A binder for this site on the HTH arsR-type domain-containing protein from Thermodesulfobacteriales faced a mixed chemical problem. Leucines, prolines and aromatic rings lay among glutamates, lysines and arginines, and covering nonpolar surface can be costly if it also takes water away from nearby charges.

The target sequence was: MKWSKEAWRKVAVVEHRILRALEEGPKSVPELAEALKLSPEEVLLAVSGLLRSKKIEPQPKSRRERFFRYGLKETSEKVRGLEK

The starting design, an 84-residue minibinder, was: EVEELLKKMEELMGQDEEKVLAALPKMLKVVKKIKGSKKAKKILKKIIKFLKKQKKKYKNKNETLVHILDARIEMFEYFLEQLQ

All structures and outcomes described here were computed, and none was confirmed by experiment. Each mutant was made from the running best and compared with it.

## Mutant 1: Lys29Phe

Binder Lys29, on helix 2, had no assignable contacts, because the starting design could not be placed reliably on the target. Phenylalanine here was predicted to strengthen binding. Its ring lay against target Trp8 and Glu41, and the pairing of aromatic side chains probably helped to locate the helix. This mutant became the running best.

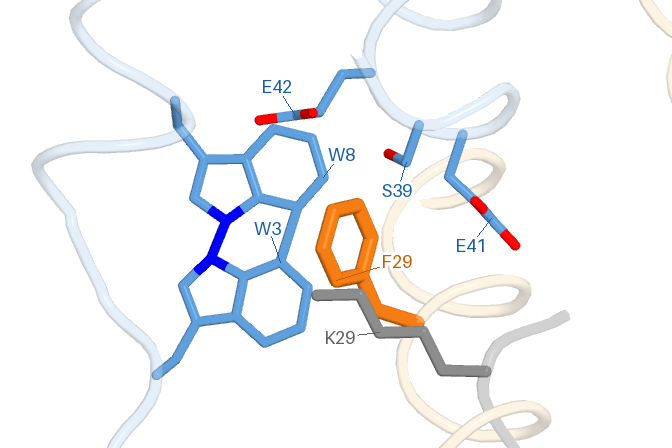
Lys29Phe is shown with the old side chain in gray, the new one in orange, and target Trp3, Trp8, Ser39, Glu41 and Glu42 in blue. Here and below, any dashes link polar atoms that lie close in one sampled model; the text follows the consensus of the predictions, so the two can differ.

## Mutant 2: Ala71Val

On binder helix 4, Ala71 only grazed target Leu44 and Tyr70. Valine was disfavored by the calculation, and the complex lost its defined arrangement. A branched side chain may have been too bulky where the helix passed close to the target.

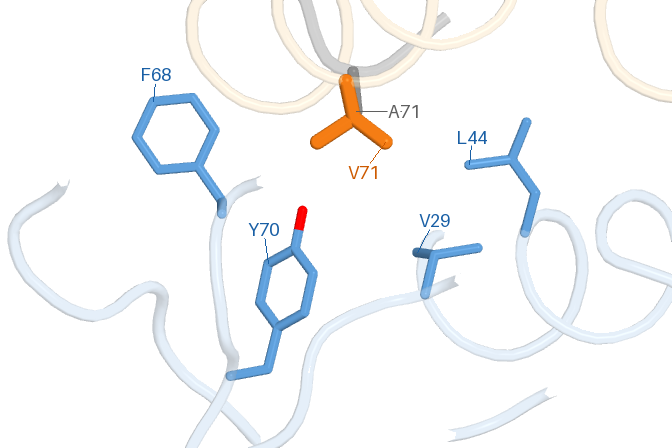
Ala71Val is shown with target Val29, Leu44, Phe68 and Tyr70.

## Mutant 3: Tyr78Ile

Farther along helix 4, binder Tyr78 rested against target Phe67. The isoleucine mutant came out behind in the prediction and had no reliable placement. Isoleucine is hydrophobic, but it presumably could not replace the flat face of a ring.

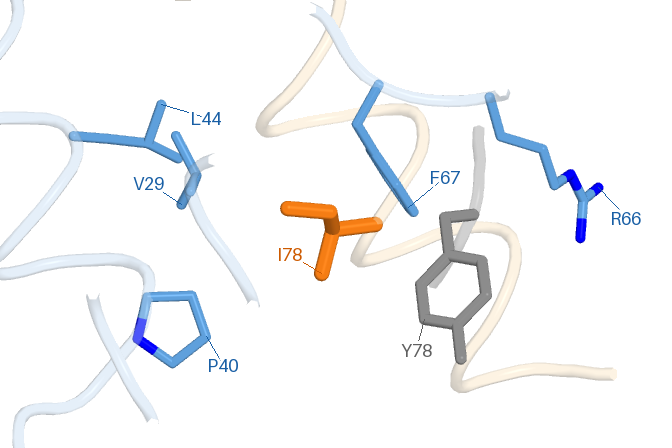
Tyr78Ile is shown with target Val29, Pro40, Leu44, Arg66 and Phe67.

## Mutant 4: Thr64Gln

Binder Thr64, early in helix 4, sat against target Leu51 and Arg52. With glutamine the modelled interaction got weaker, and no dependable binding geometry emerged. The compact threonine may have fitted this spot better than a long, flexible amide.

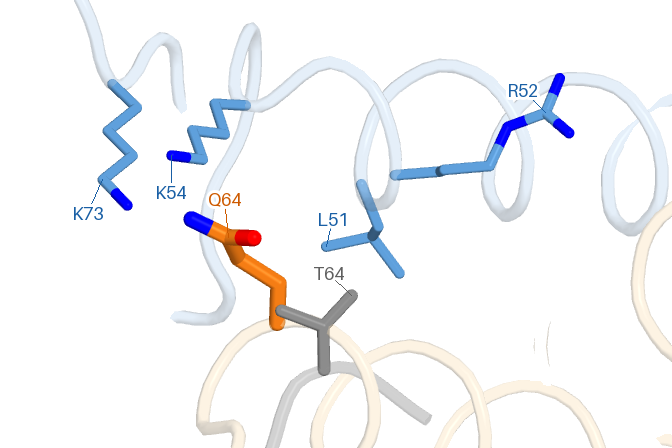
Thr64Gln is shown with target Leu51, Arg52, Lys54 and Lys73.

## Mutant 5: Phe79Lys

Phe79, on binder helix 4, contacted target Glu41. The change to lysine was strongly favored by the calculation and was carried forward, making Lys29Phe + Phe79Lys the running best.

Lys79 formed a salt bridge with Glu41, whose carboxylate was probably better served by a positive charge than by a nonpolar ring. Helix 2 also adjusted. Binder Lys32 lost its salt bridge to Glu41, binder Phe29 traded Glu41 for target Glu6, and binder Leu28 gained contacts with target Trp8 and Leu45. Some of the benefit may have come from this repacking.

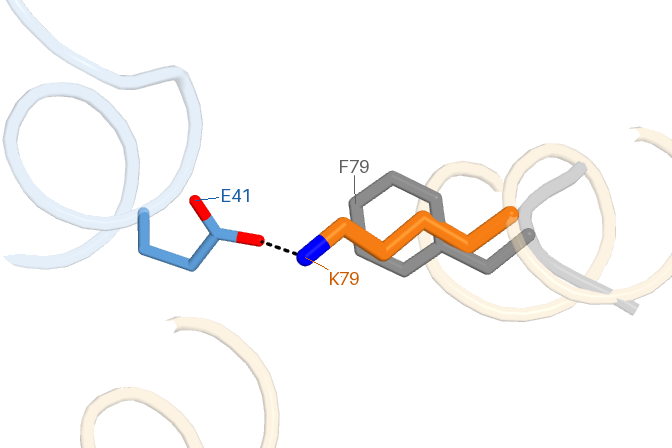
Phe79Lys is shown with target Glu41.

## Mutant 6: Tyr78Ile

Tyr78Ile was tried again in the new background, where the binder's tyrosine lay against both Arg66 and Phe67 of the target. It was predicted to weaken binding greatly, and the binder again could not be positioned with confidence. The ring likely offered both neighbors a broad surface that isoleucine lacked.

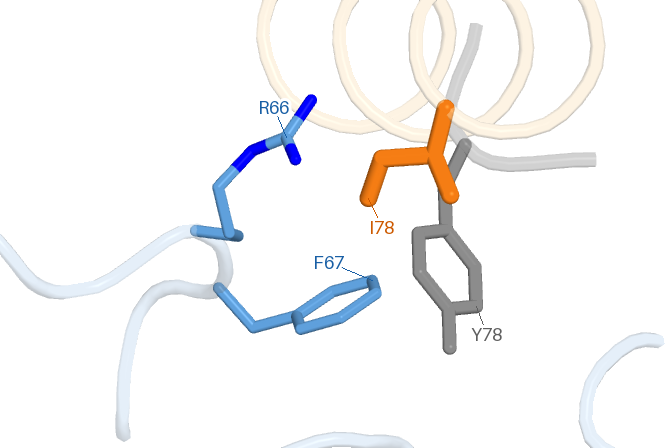
Tyr78Ile is shown with target Arg66 and Phe67.

## Mutant 7: Arg72Asn

Binder Arg72, on helix 4, made a hydrogen bond to target Ser48. The asparagine mutant came out far behind in the prediction. Asn72 touched target Leu44 instead, probably being too short to keep the bond. Across the interface, binder Leu28 lost target Trp8 and Leu44, and binder Phe29 lost target Glu6.

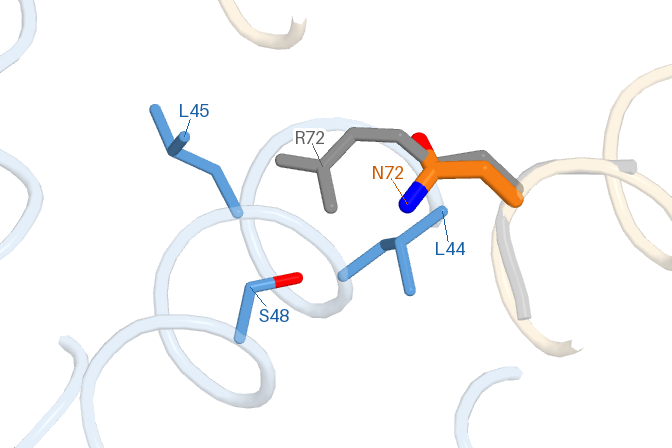
Arg72Asn is shown with target Leu44, Leu45 and Ser48.

## Mutant 8: Tyr78Glu

This change put an acid in place of the binder ring that met target Arg66 and Phe67. The modelled interaction got much weaker. Glu78 did form a salt bridge with Arg66, but it gave up Phe67, and binder Leu28 and Phe29 lost contacts too. The charge pair apparently could not repay the loss of aromatic packing, even with new contacts from binder Arg72 and Met75.

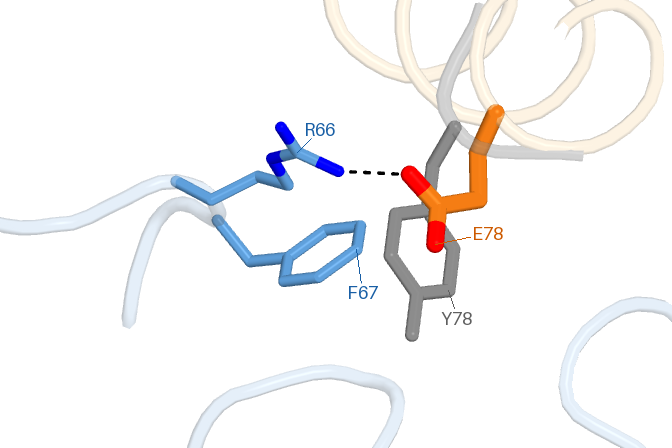
Tyr78Glu is shown with target Arg66 and Phe67.

## Mutant 9: Phe29Ser

In the running best, Phe29 leaned on target Glu6 and Trp8. Serine was predicted to be highly deleterious. It kept no stable contact, and neighboring binder Leu28 lost target Trp8, Leu44 and Leu45, suggesting that the ring had held this stretch of helix 2 in place.

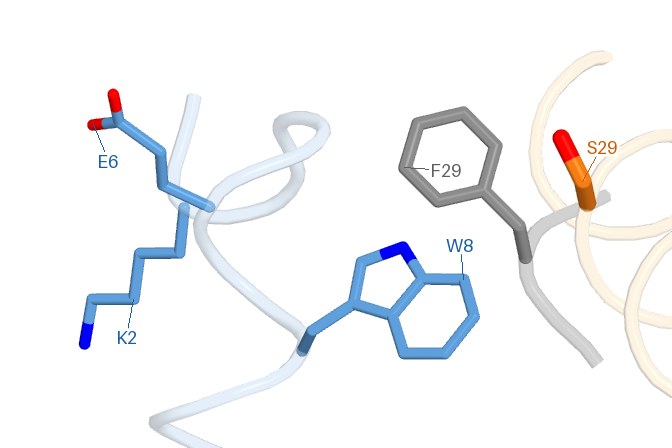
Phe29Ser is shown with target Lys2, Glu6 and Trp8.

## Mutant 10: Glu74Arg

Binder Glu74, on helix 4, formed a salt bridge with target Lys61, lay against Phe67 and Phe68, and hydrogen-bonded to the Phe68 backbone. The calculation strongly disfavored reversing its charge. Arg74 still touched Phe68 and found the backbone of target Arg66, but it brought a positive charge near Lys61, a likely source of repulsion. Binder Leu28 and Phe29 both lost target Trp8.

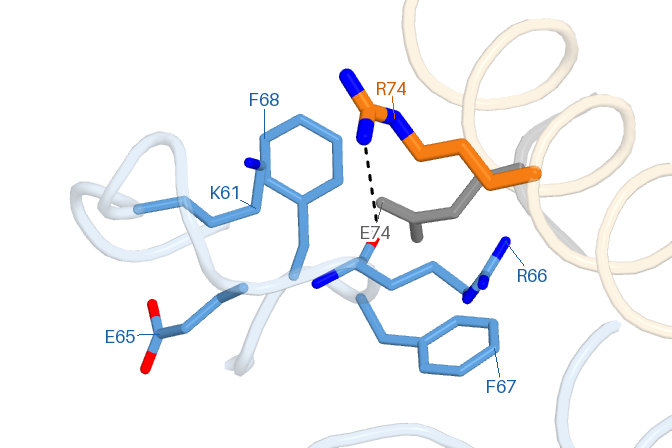
Glu74Arg is shown with target Lys61, Glu65, Arg66, Phe67 and Phe68.

## Mutant 11: Glu18Gln

Glu18, on binder helix 2, made a salt bridge with target Arg52. Glutamine was predicted to be roughly neutral, and the running best stayed as it was. Gln18 only brushed Arg52, so the bridge seemed to contribute little, perhaps because water competed for both charges.

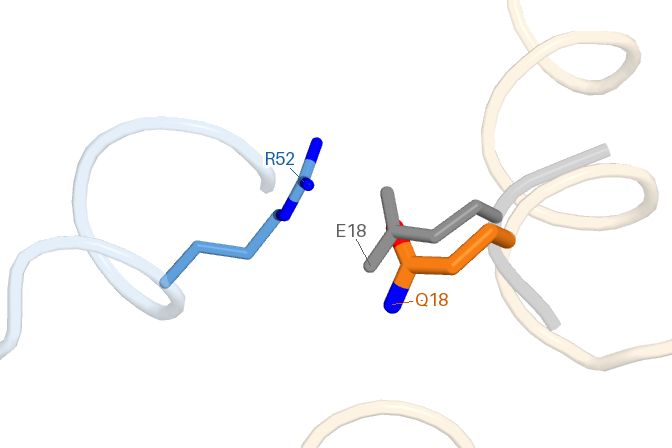
Glu18Gln is shown with target Arg52.

## Mutant 12: Ile68Ser

Binder Ile68, on helix 4, nestled against target Ser48 and Arg52. The change was predicted to weaken binding. Serine made no lasting contact, and binder Leu21, Leu28 and Phe29 lost target Arg52, Trp8 and Glu6, respectively. Nonpolar bulk probably filled useful space here, even beside polar target residues.

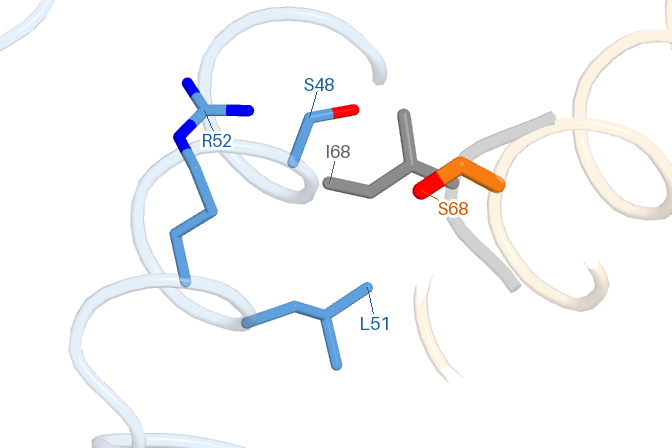
Ile68Ser is shown with target Ser48, Leu51 and Arg52.

## Mutant 13: Phe29Lys

Restoring the binder's original lysine removed the ring beside target Glu6 and Trp8 while keeping Lys79. This mutant fell far behind in the prediction. Lys29 found no steady partner, even with Glu6 nearby, and binder Leu28 and Lys32 lost Trp8. As with serine, the missing ring was the likely cause, and Phe79Lys had not made it dispensable.

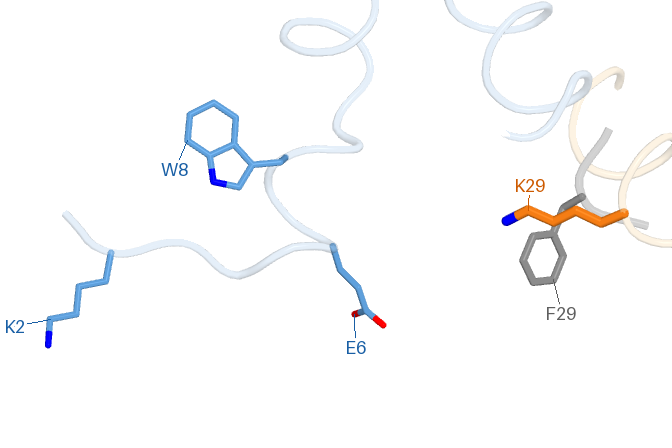
Phe29Lys is shown with target Lys2, Glu6 and Trp8.

## Mutant 14: Glu74Phe

Here an aromatic ring replaced the binder glutamate that engaged target Lys61, Phe67 and Phe68. The modelled interaction became far weaker, with no trustworthy placement. Like arginine, phenylalanine could neither pair with lysine nor accept a conventional hydrogen bond, which pointed to the carboxylate as the important feature.

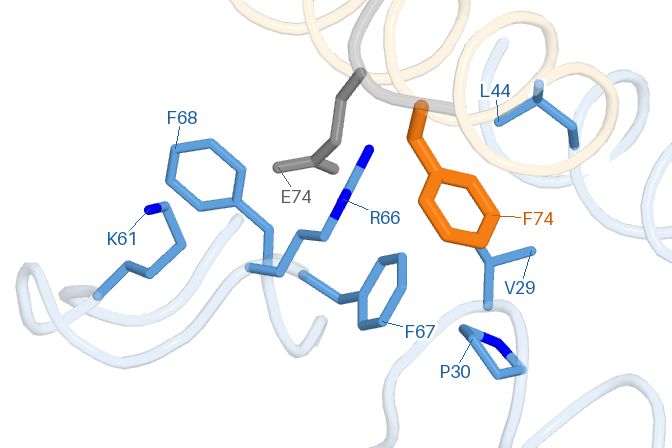
Glu74Phe is shown with target Val29, Pro30, Leu44, Lys61, Arg66, Phe67 and Phe68.

## Mutant 15: Glu77Tyr

Binder Glu77, on helix 4, made only glancing contact with target Arg66. Tyrosine was heavily disfavored by the calculation. It had no persistent contact of its own, while binder Asp70 lost target Phe68 and binder Glu74 lost its hydrogen bond to that residue's backbone. The slight original contact did not explain so large an effect.

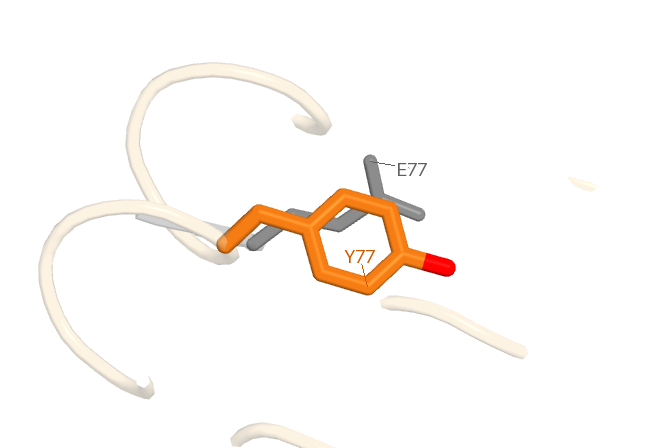
Glu77Tyr is shown with no target residue close enough to be drawn.

## Mutant 16: Leu21Met

Leu21, on binder helix 2, lay along target Arg52. Methionine came out about level in the prediction and was not carried forward. It kept the same contact, suggesting that either nonpolar side chain could serve.

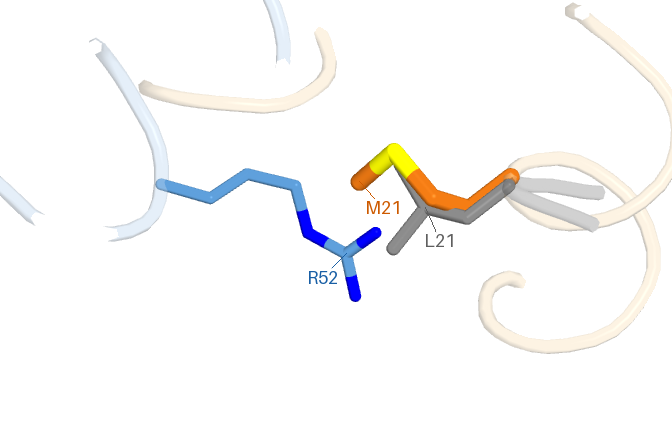
Leu21Met is shown with target Arg52.

## Mutant 17: Val31Ile

Binder Val31, also on helix 2, scarcely reached target Glu41. Adding one methylene group was predicted to be strongly deleterious. Ile31 held no steady contact, binder Phe29 lost target Glu6 and Trp8, and binder Leu28 lost target Leu45. The extra bulk may have shifted the helix, although the contacts left the cause unclear.

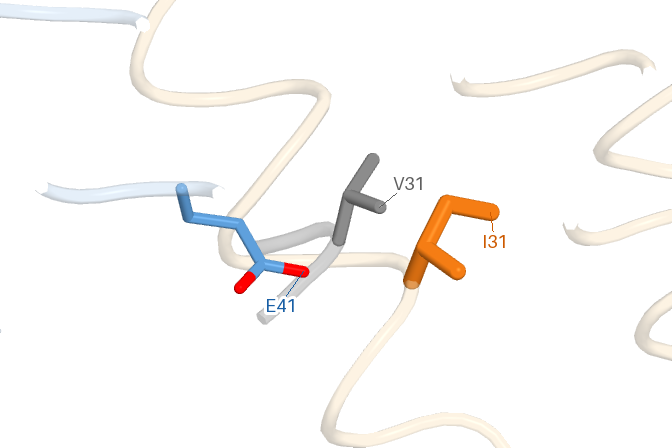
Val31Ile is shown with target Glu41.

## Mutant 18: His67Pro

His67, on binder helix 4, fitted among target Leu51, Pro58, Phe68 and Tyr70 and hydrogen-bonded to Tyr70. Proline was predicted to weaken binding sharply, leaving no well-defined complex. It removed the imidazole ring and, lacking a backbone NH, probably disturbed the helix as well.

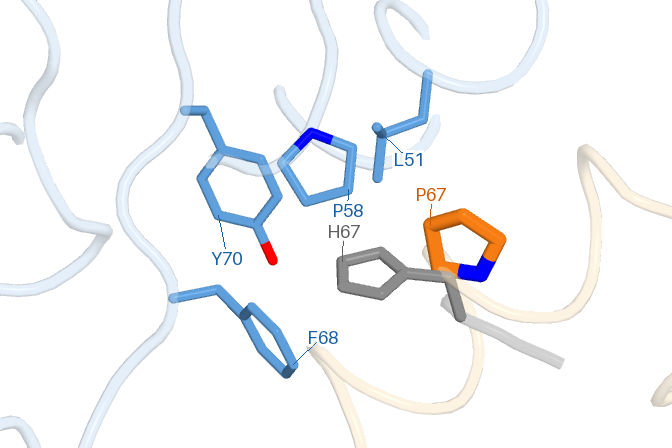
His67Pro is shown with target Leu51, Pro58, Phe68 and Tyr70.

## Mutant 19: Tyr78Gln

A neutral amide replaced the binder tyrosine beside target Arg66 and Phe67. The mutant came out far behind in the prediction and could not be placed reliably. Nonpolar, acidic and neutral polar replacements had all been disfavored, consistent with a need for the aromatic ring.

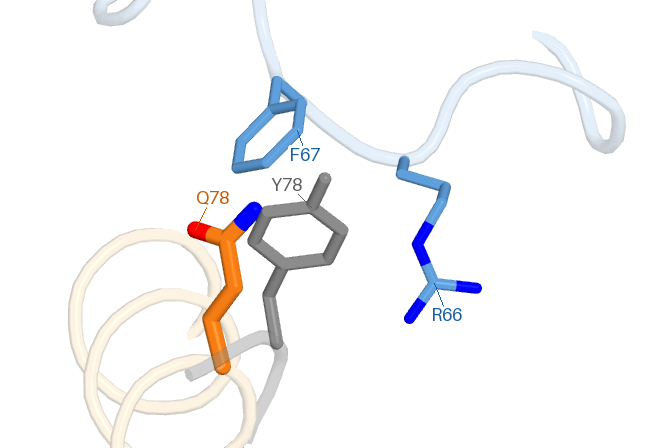
Tyr78Gln is shown with target Arg66 and Phe67.

## What the predictions favored

The best design overall was Lys29Phe + Phe79Lys, which was predicted to bind far more strongly than the start. Its sequence was: EVEELLKKMEELMGQDEEKVLAALPKMLFVVKKIKGSKKAKKILKKIIKFLKKQKKKYKNKNETLVHILDARIEMFEYKLEQLQ

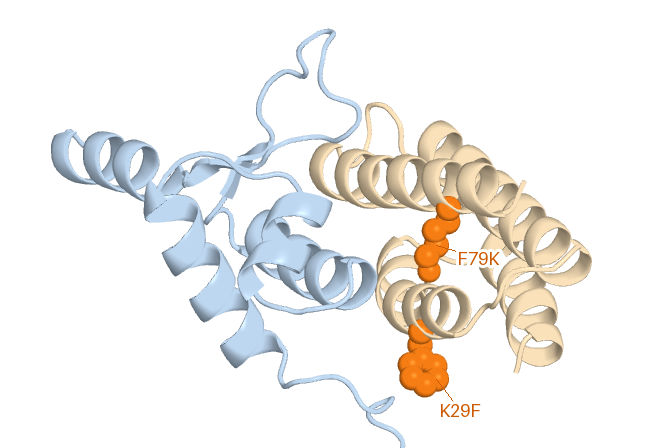
The whole final complex is shown with the target in pale blue, the binder in pale orange, and the side chains from Lys29Phe + Phe79Lys as orange spheres.

Binder helices 2 and 4 carried the modelled interface. The predictions favored aromatic side chains at binder position 29, against target Trp8, and at 78, against target Arg66 and Phe67. They also favored complementary charges: an acid at 74 for target Lys61 and a lysine at 79 for target Glu41.

Elsewhere on the binder, they favored keeping compact Thr64, nonpolar Ile68 and the hydrogen-bonding His67 and Arg72, though each was compared with only one alternative. Binder Leu28 and Met75 made broad, largely nonpolar contacts but were never varied, while positions 18 and 21, beside target Arg52, tolerated conservative changes.

The changes to avoid, according to the calculations, were removing the ring at 29 or 78, replacing the acid at 74, putting proline at 67, and adding bulk at 31, 71 or 77, where sparse contact with the target did not mean that a larger side chain would be tolerated.